The target was a bacterial HicB family antitoxin from a toxin-antitoxin system, possibly a single domain of the full protein. Its binding site ran along an N-terminal strand and across the helices that follow.

Target sequence: MAERKSVLLRLDPAVHDALARWANDELRSTNAQIEFLLRRALSEAGRMPEQTARIRPRGRPRKDDATDSNT

The starting design was an 86-residue minibinder: GPNDIEKFTITFSKEEVELIIERIEEVAIAIGLDIAENVVAVPGKPVDIAINIISDPEEGIELRIRLISGDVVRNFLIIIKIAPPQ

Backbone model:
Amino acid sequence: MAERKSVLLRLDPAVHDALARWANDELRSTNAQIEFLLRRALSEAGRMPEQTARIRPRGRPRKDDATDSNT
Amino acid sequence: GPNDIEKFTITFSKEEVELIIERIEEVAIAIGLDIAENVVAVPGKPVDIAINIISDPEEGIELRIRLISGDVVRNFLIIIKIAPPQ
Repeated sequence: MAERKSVLLRLDPAVHDALARWANDELRSTNAQIEFLLRRALSEAGRMPEQTARIRPRGRPRKDDATDSNT
Repeated sequence: GPNDIEKFTITFSKEEVELIIERIEEVAIAIGLDIAENVVAVPGKPVDIAINIISDPEEGIELRIRLISGDVVRNFLIIIKIAPPQ
């Protein structure tokens, strides 16, 4: 099922001036940067979240099935 | 003109798209900020970044990013497609 989200950001002039490095004249670098950001997100998502830490504080990783999903 | 949209398309596997969807707001914000570095701001005016996200683990992801600074408006469309199953 499709999900829709909206994000609105406002950069005040001082923040944008600190971010802006040159005039907008390189669309190819923008495309490469978008792909880079997407691939970085994939690399970070490839690491497993700490699902086993969901069990109560004394639940250090035991092999009991109470650690995560049933088995 | 009114059709002035800068479009970028990239293809990932279904599994990759599912992982991107889990972090899509964070990713979309990072993309919007990265694009904003290349927009010439009107001095003394903020830069507004409006990001609209449609995400579907079966259809892919659509990011519409609008940047506004004074009289300057830039529109970007980023389409993340799911690779065919074969």

All structures and binding outcomes here were predicted by computer, and none came from an assay.

At the start, the binder's second strand paired with the target's strand through backbone hydrogen bonds, from target Glu3 to Leu11. The binder's helix and its first and fourth strands covered a hydrophobic surface formed by target Ile34, Leu37, Leu38 and Leu42. Each candidate was made from the working design, meaning the best one so far, and compared with it.

The first candidate changed binder Phe12 to Gln and Arg74 to Leu. Phe12, on the first strand, lay against target Leu38, Arg39 and Leu42, while Arg74, on the fourth, only grazed target Asn24 and Leu27. Should these mutations be adopted, the prediction ran, the target would be held far more weakly. No reliable bound arrangement emerged. A polar amide probably suited the leucine patch poorly, though its effect could not be separated from that of Leu74.

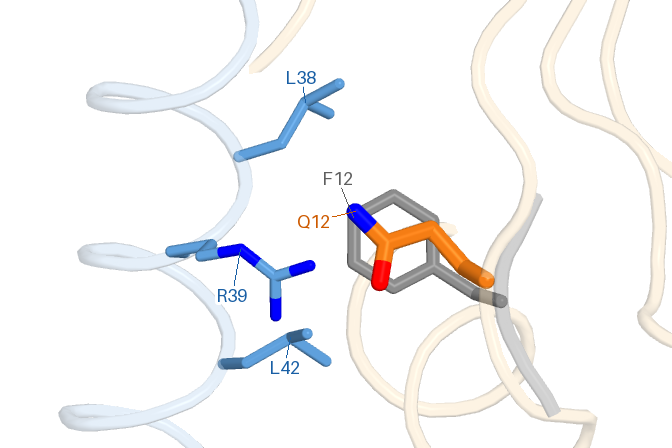
Binder Phe12 to Gln, overlaid on the earlier pose beside target Leu38, Arg39 and Leu42, with the old side chain gray, the new one orange and the target's residues blue. The close-ups each come from a single predicted structure, whose polar contacts are dashed; the text follows the consensus of the predictions, so the two can differ.

Next came Val39 to Asn and Asp56 to Phe. Val39 sat in a binder loop, just brushing target His16, and Asp56, on the second strand, rested on target Ala2. The change was predicted to hurt binding badly. The binder could not be placed with confidence, and the modest contacts of the old residues did not explain so large a loss.

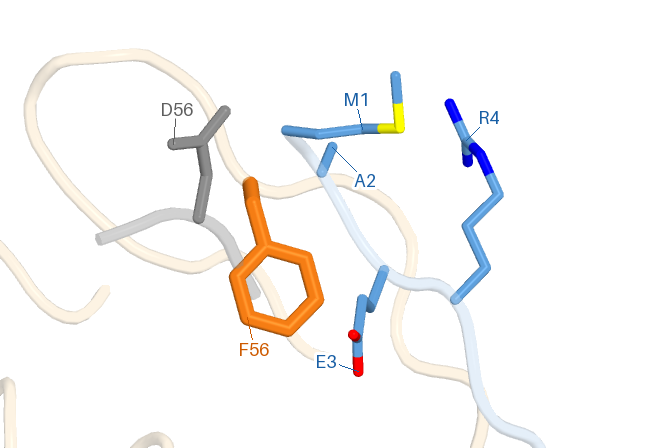
Binder Asp56 to Phe, overlaid on the earlier pose near target Met1, Ala2, Glu3 and Arg4.

Another candidate combined Phe12 to Tyr, facing target Leu38, Arg39 and Leu42, with Asn38 to Phe, at a helix position that skimmed target Ala23 and Asn24. With these, the binder was expected to bind far less avidly, and no convincing complex formed. Tyrosine kept the ring but may have pushed a hydroxyl into a greasy environment. The bulky Phe38 could equally have been responsible.

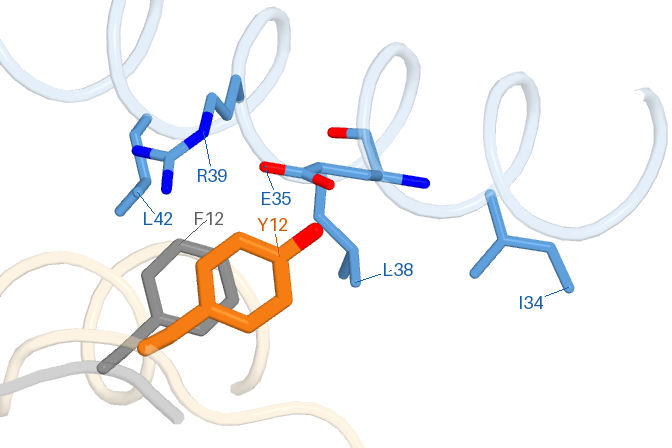
Binder Phe12 to Tyr, overlaid on the earlier pose among target Ile34, Glu35, Leu38, Arg39 and Leu42.

Phe12 to Ile, at that same leucine patch, was paired with Leu33 to Asp. From the binder's helix, Leu33 had nestled against target Leu9 and Leu11. Were this pair adopted, the modelled hold on the target would be far weaker. The binder found no dependable position. Aspartate was the likelier culprit, since burying a carboxylate between leucines strips away its water and offers nothing in return.

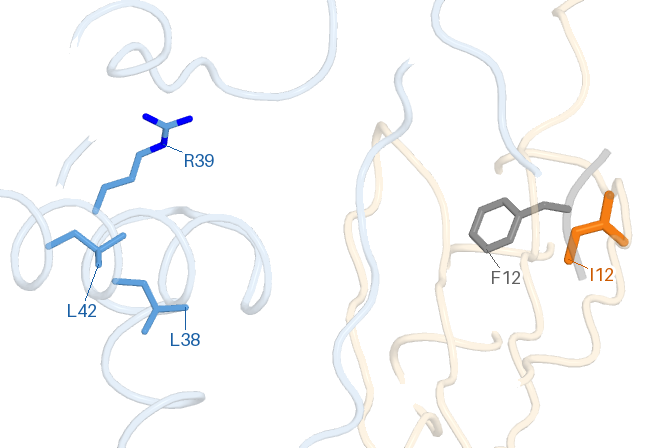
Binder Phe12 to Ile, with target Leu38, Arg39 and Leu42.

The following candidate carried Lys45 to His and Ile51 to Lys. Binder Lys45, in a loop, scarcely reached target Pro13, while Ile51, on the second strand, shared a backbone hydrogen bond with target Val7. The change severely hurt computed binding and left no trustworthy complex. Lysine can make the same backbone bond, so the trouble may have been a charged side chain where the paired strands needed nonpolar packing.

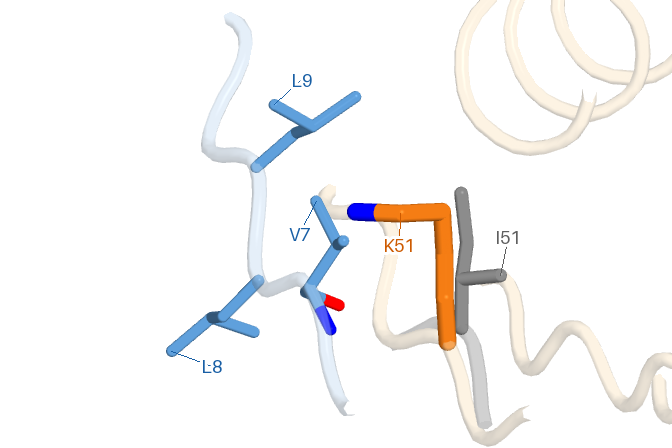
Binder Ile51 to Lys, overlaid on the earlier pose alongside target Val7, Leu8 and Leu9.

Still on the starting design, Asp34 to Thr was tried with Val39 to Phe. Binder Asp34, in the helix, lay against target Gln33 and Leu37, and Val39 made its glancing contact with target His16. With these mutations, the binder was predicted to bind far more avidly, and this became the working design.

Thr34 touched the same target residues as the aspartate had. Phe39 made a hydrogen bond to target His16 through its backbone, while binder Ala41 lost contact with that histidine. Removing a charge from beside a leucine plausibly helped, and the loop may have settled more favorably, but neither mutation was tested alone.

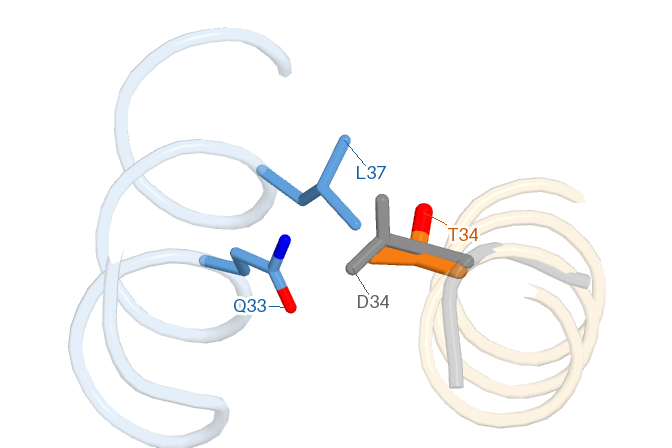
Binder Asp34 to Thr, with target Gln33 and Leu37.

Asn38 to Arg and Asn52 to Trp followed. In the new working design, binder Asn38 hydrogen-bonded to target Gln33, and Asn52, on the second strand, to target Ser6. Should both be adopted, the target would be held far more weakly, according to the calculation. Neither new residue kept a stable contact with the target. The short asparagines had apparently met their partners at distances that these much larger side chains could not match.

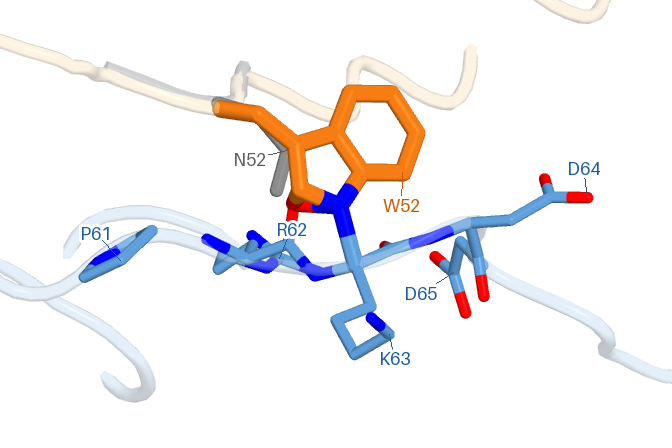
Binder Asn52 to Trp, with the old binder overlaid on the new pose and target Pro61, Arg62, Lys63, Asp64 and Asp65 drawn.

The next candidate changed Glu16 to Lys and Asp48 to Leu. Binder Glu16, in the helix, leaned on target Leu42, and Asp48, on the second strand, formed a salt bridge with target Arg10. The change hurt predicted binding greatly, and no clear docking arrangement remained. Leucine could not replace the salt bridge, which offered a reasonable explanation, although the charge reversal in the helix may have contributed.

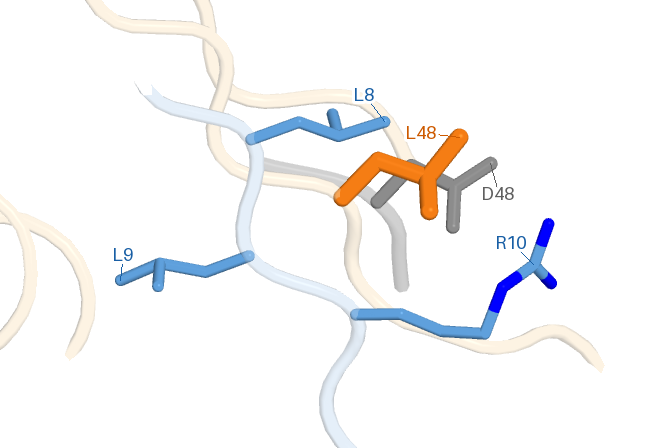
Binder Asp48 to Leu, with target Leu8, Leu9 and Arg10.

Pro46 to Ile came with Ile80 to Met. The binder's loop proline rested on target Arg10, and Ile80, on the fourth strand, on target Leu38. With this pair, the binder was expected to bind far less avidly. Both replacements kept those partners, while binder Ile20 lost target Leu38 and binder Ile35 gained target Ile34. These small shifts hardly explained the drop, though losing proline's rigidity might have mattered.

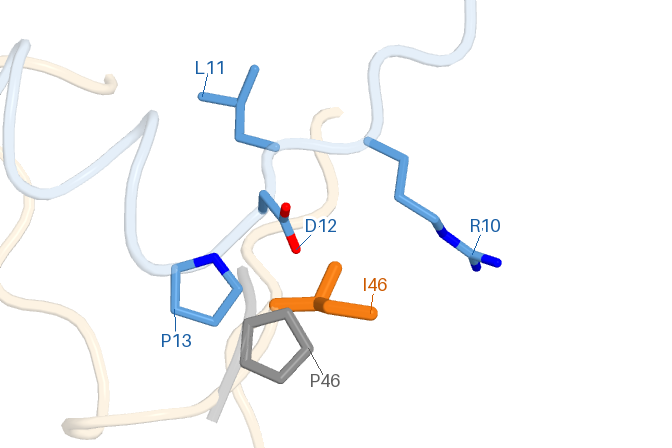
Binder Pro46 to Ile, with target Arg10, Leu11, Asp12 and Pro13.

Then came Leu33 to Val, at the position touching target Leu9 and Leu11, and Ile54 to Lys, at a second-strand position against target Arg4. Were these adopted, the target would be held about equally tightly in the model, so the working design stayed. Val33 only grazed target Leu9 and Leu19. Lys54 lay along target Ala2 and Arg4, despite the arginine's like charge. Set beside the earlier aspartate, this suggested that binder position 33 tolerated a smaller side chain more readily than a charged one.

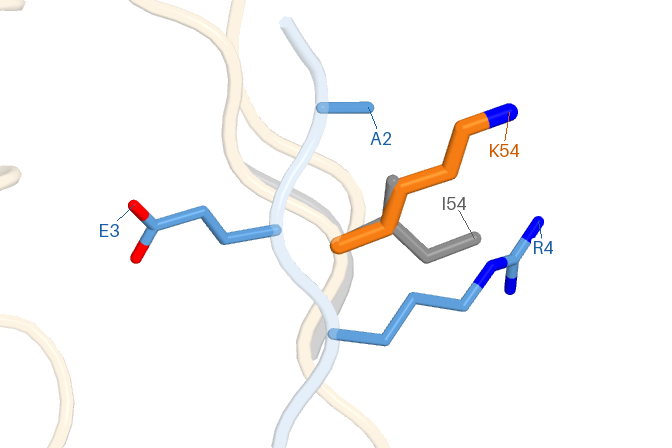
Binder Ile54 to Lys, with target Ala2, Glu3 and Arg4.

Another candidate joined Ile10 to Phe with Ile20 to Leu. Binder Ile10, on the first strand, touched target Glu35, and Ile20, in the helix, met target Leu38 and Leu42. The change helped predicted binding, and both mutations entered the working design.

Phe10 spread across target Asn31, Ile34, Glu35 and Leu38, while Leu20 kept its predecessor's partners. Nearby, binder Phe8 gained target Thr30, and binder Ile31 lost target Leu38. The ring's broader coverage of the target helix seemed the likeliest benefit, though a contribution from Leu20 could not be excluded.

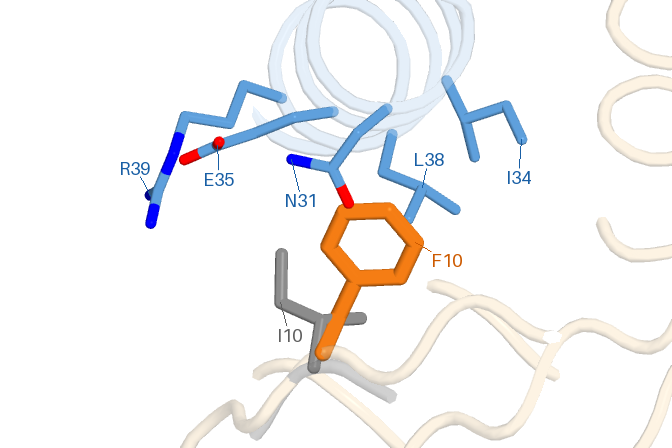
Binder Ile10 to Phe, with target Asn31, Ile34, Glu35, Leu38 and Arg39.

Phe8 to Val and Phe10 to Leu were tried next. On the binder's first strand, Phe8 covered target Thr30, Asn31 and Ile34, and Phe10 extended that coverage to Glu35 and Leu38. With these mutations, the binder was computed to bind less avidly. Val8 lost target Thr30, and Leu10 retained only Glu35. Elsewhere, binder Phe76 picked up target Thr30 and binder Ile31 regained Leu38, while binder Ala30 lost target Leu37. The smaller side chains probably left the helix less well covered.

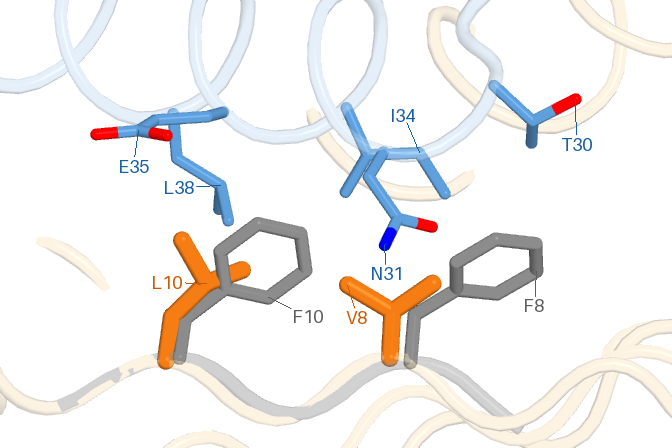
Binder Phe10 to Leu and Phe8 to Val, with target Thr30, Asn31, Ile34, Glu35 and Leu38.

The following candidate changed Glu25 to Gln and Asp48 to Arg. Binder Glu25, in the helix, formed a salt bridge with target Lys5, as Asp48 did with target Arg10. Should these be adopted, the predicted hold would be far weaker. No credible complex was obtained. Both salt bridges had lost their acid, and Arg48 would likely repel the target's arginine. This agreed with the earlier loss when Asp48 was replaced, although neither candidate isolated it.

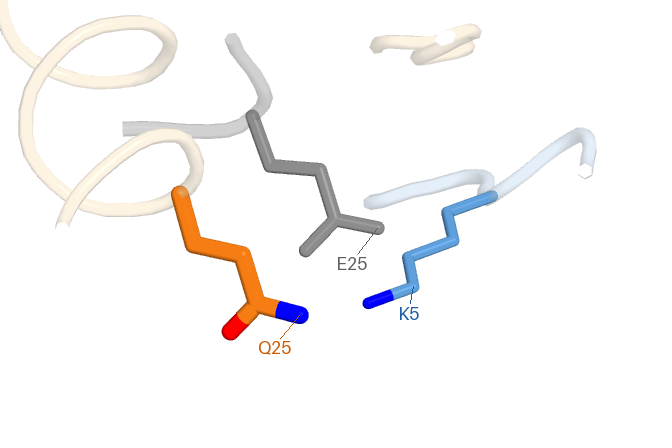
Binder Glu25 to Gln, with target Lys5.

Phe12 to Leu was combined with Asn52 to Asp. The binder's ring had covered target Leu38, Arg39 and Leu42, and its asparagine had bonded to target Ser6. The change was roughly neutral for modelled binding and was not kept. Leu12 held only target Leu42, and binder Leu20 lost target Leu38, but Asp52 preserved the hydrogen bond. Position 12 apparently could manage without a ring if it stayed nonpolar.

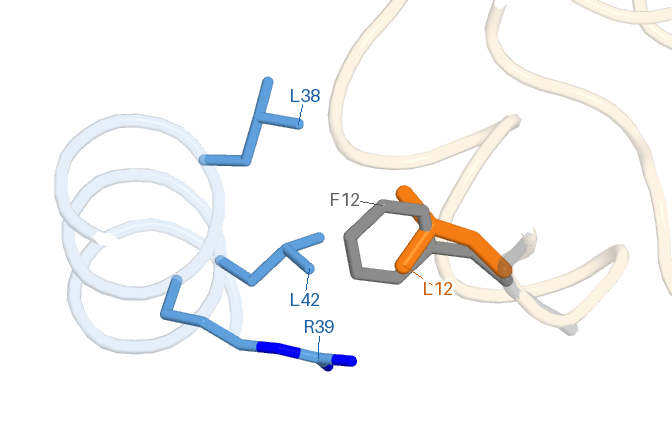
Binder Phe12 to Leu, with target Leu38, Arg39 and Leu42.

Next were Ile29 to Met and Val47 to Ile. Binder Ile29, in the helix, touched target Val7. Val47, on the second strand, made a backbone hydrogen bond with target Leu11 and sat against target His16. With this pair, the binder was predicted to bind far less avidly. Met29 shifted to target Leu9, while Ile47 kept the old contacts. Either the shift or crowding near the histidine might have been costly, but the contacts did not settle it.

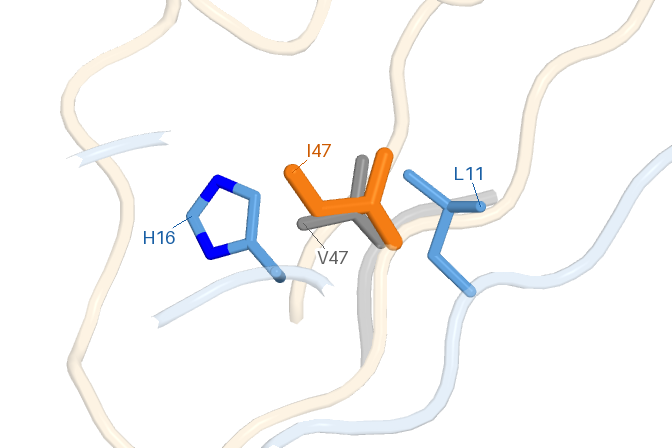
Binder Val47 to Ile, with target Leu11 and His16.

Phe12 to Ile returned at the patch of target Leu38, Arg39 and Leu42, now with Ile78 to Val, at a fourth-strand position touching target Ile34. Were these adopted, the target would be expected to be held about as tightly, and the working design was unchanged. Ile12 only brushed target Leu42, and Val78 scarcely reached Ile34. Binder Leu20 and Thr34 also lost target Leu38 and Leu37, respectively. This tolerance pointed further toward Leu33 to Asp as the cause of the earlier loss, although the background had since changed.

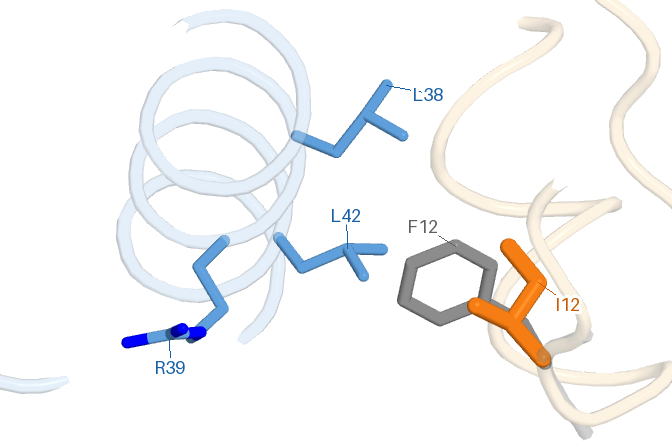
Binder Phe12 to Ile, beside target Leu38, Arg39 and Leu42.

Glu37 to Arg came with Ile51 to Val. Binder Glu37, in the helix, lay on target Leu19, and Ile51 paired with the backbone of target Val7. The change was essentially neutral for predicted binding and was not carried forward. Arg37 touched target Leu19 and Ala23, and Val51 kept the backbone bond. Position 37 probably packed through its carbon stem whatever its charge, and valine, unlike the earlier lysine, preserved a branched nonpolar strand residue.

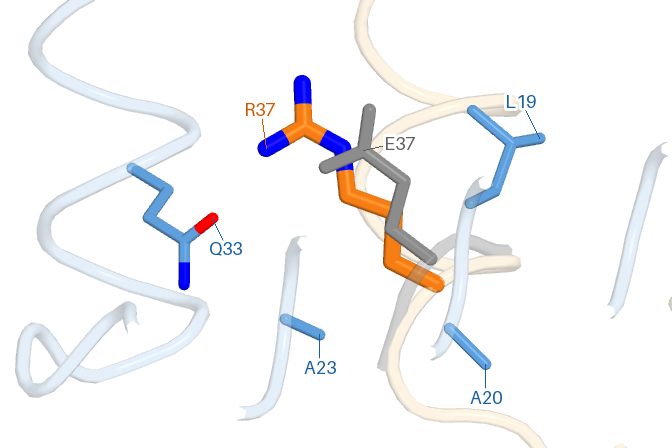
Binder Glu37 to Arg, with target Leu19, Ala20, Ala23 and Gln33.

A further candidate paired Val47 to Ile, beside target Leu11 and His16, with Ile80 to Asn, at the position resting on target Leu38. With these, the binder was computed to bind far less avidly. Ile47 kept its contacts, but Asn80 hardly reached the leucine.

Elsewhere, binder Glu25 moved its packing from target Lys5 to Val7, binder Leu33 lost target Leu9, and binder Ala36 lost its backbone bond to target His16. Binder Val27 and Ile31 gained contact with target Leu38. A polar residue at position 80 may have disturbed the packing, but Ile47 had now appeared in two poor candidates and remained a suspect too.

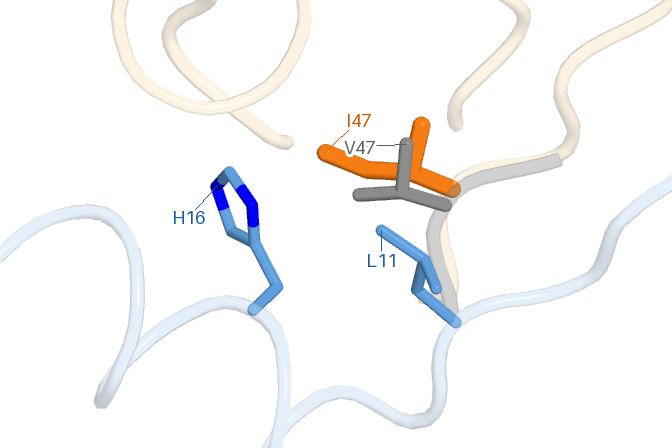
Binder Val47 to Ile, beside target Leu11 and His16.

The best design overall carried Ile10 to Phe, Ile20 to Leu, Asp34 to Thr and Val39 to Phe. Its predicted binding was far better than that of the start, and its interface was modelled with confidence.

Final sequence: GPNDIEKFTFTFSKEEVELLIERIEEVAIAIGLTIAENFVAVPGKPVDIAINIISDPEEGIELRIRLISGDVVRNFLIIIKIAPPQ

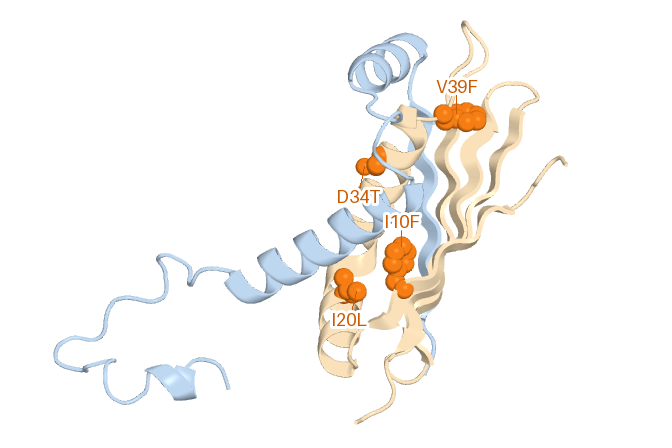
The whole final complex, with the target pale blue, the binder pale orange and the side chains that differ from the start as orange spheres.

For this target, the predictions favored a binder that paired with the N-terminal strand while covering the hydrophobic helix. Binder positions 47, 49, 51, 53 and 55 supplied the backbone pairing, with valine preferred at 47 and isoleucine or valine at 51. Around them, the favored designs kept acids at 25 and 48 for target Lys5 and Arg10, a short hydrogen-bonding residue at 52 for target Ser6, and Asn38 for target Gln33.

Over the target's helix, the predictions favored aromatic rings at binder positions 8 and 10, and nonpolar side chains at 12, 20, 78 and 80. The largest gain came jointly from Thr34 beside target Leu37 and Phe39 beside target His16. Binder positions 12, 33 and 78 accepted smaller nonpolar residues, and 37 accepted either charge.

Because the mutations came in pairs, the things to avoid remained inferences: polar or charged side chains at binder positions 12, 33, 51 and 80, bulky replacements at 38 and 52, and loss of the acids facing the target's basic strand.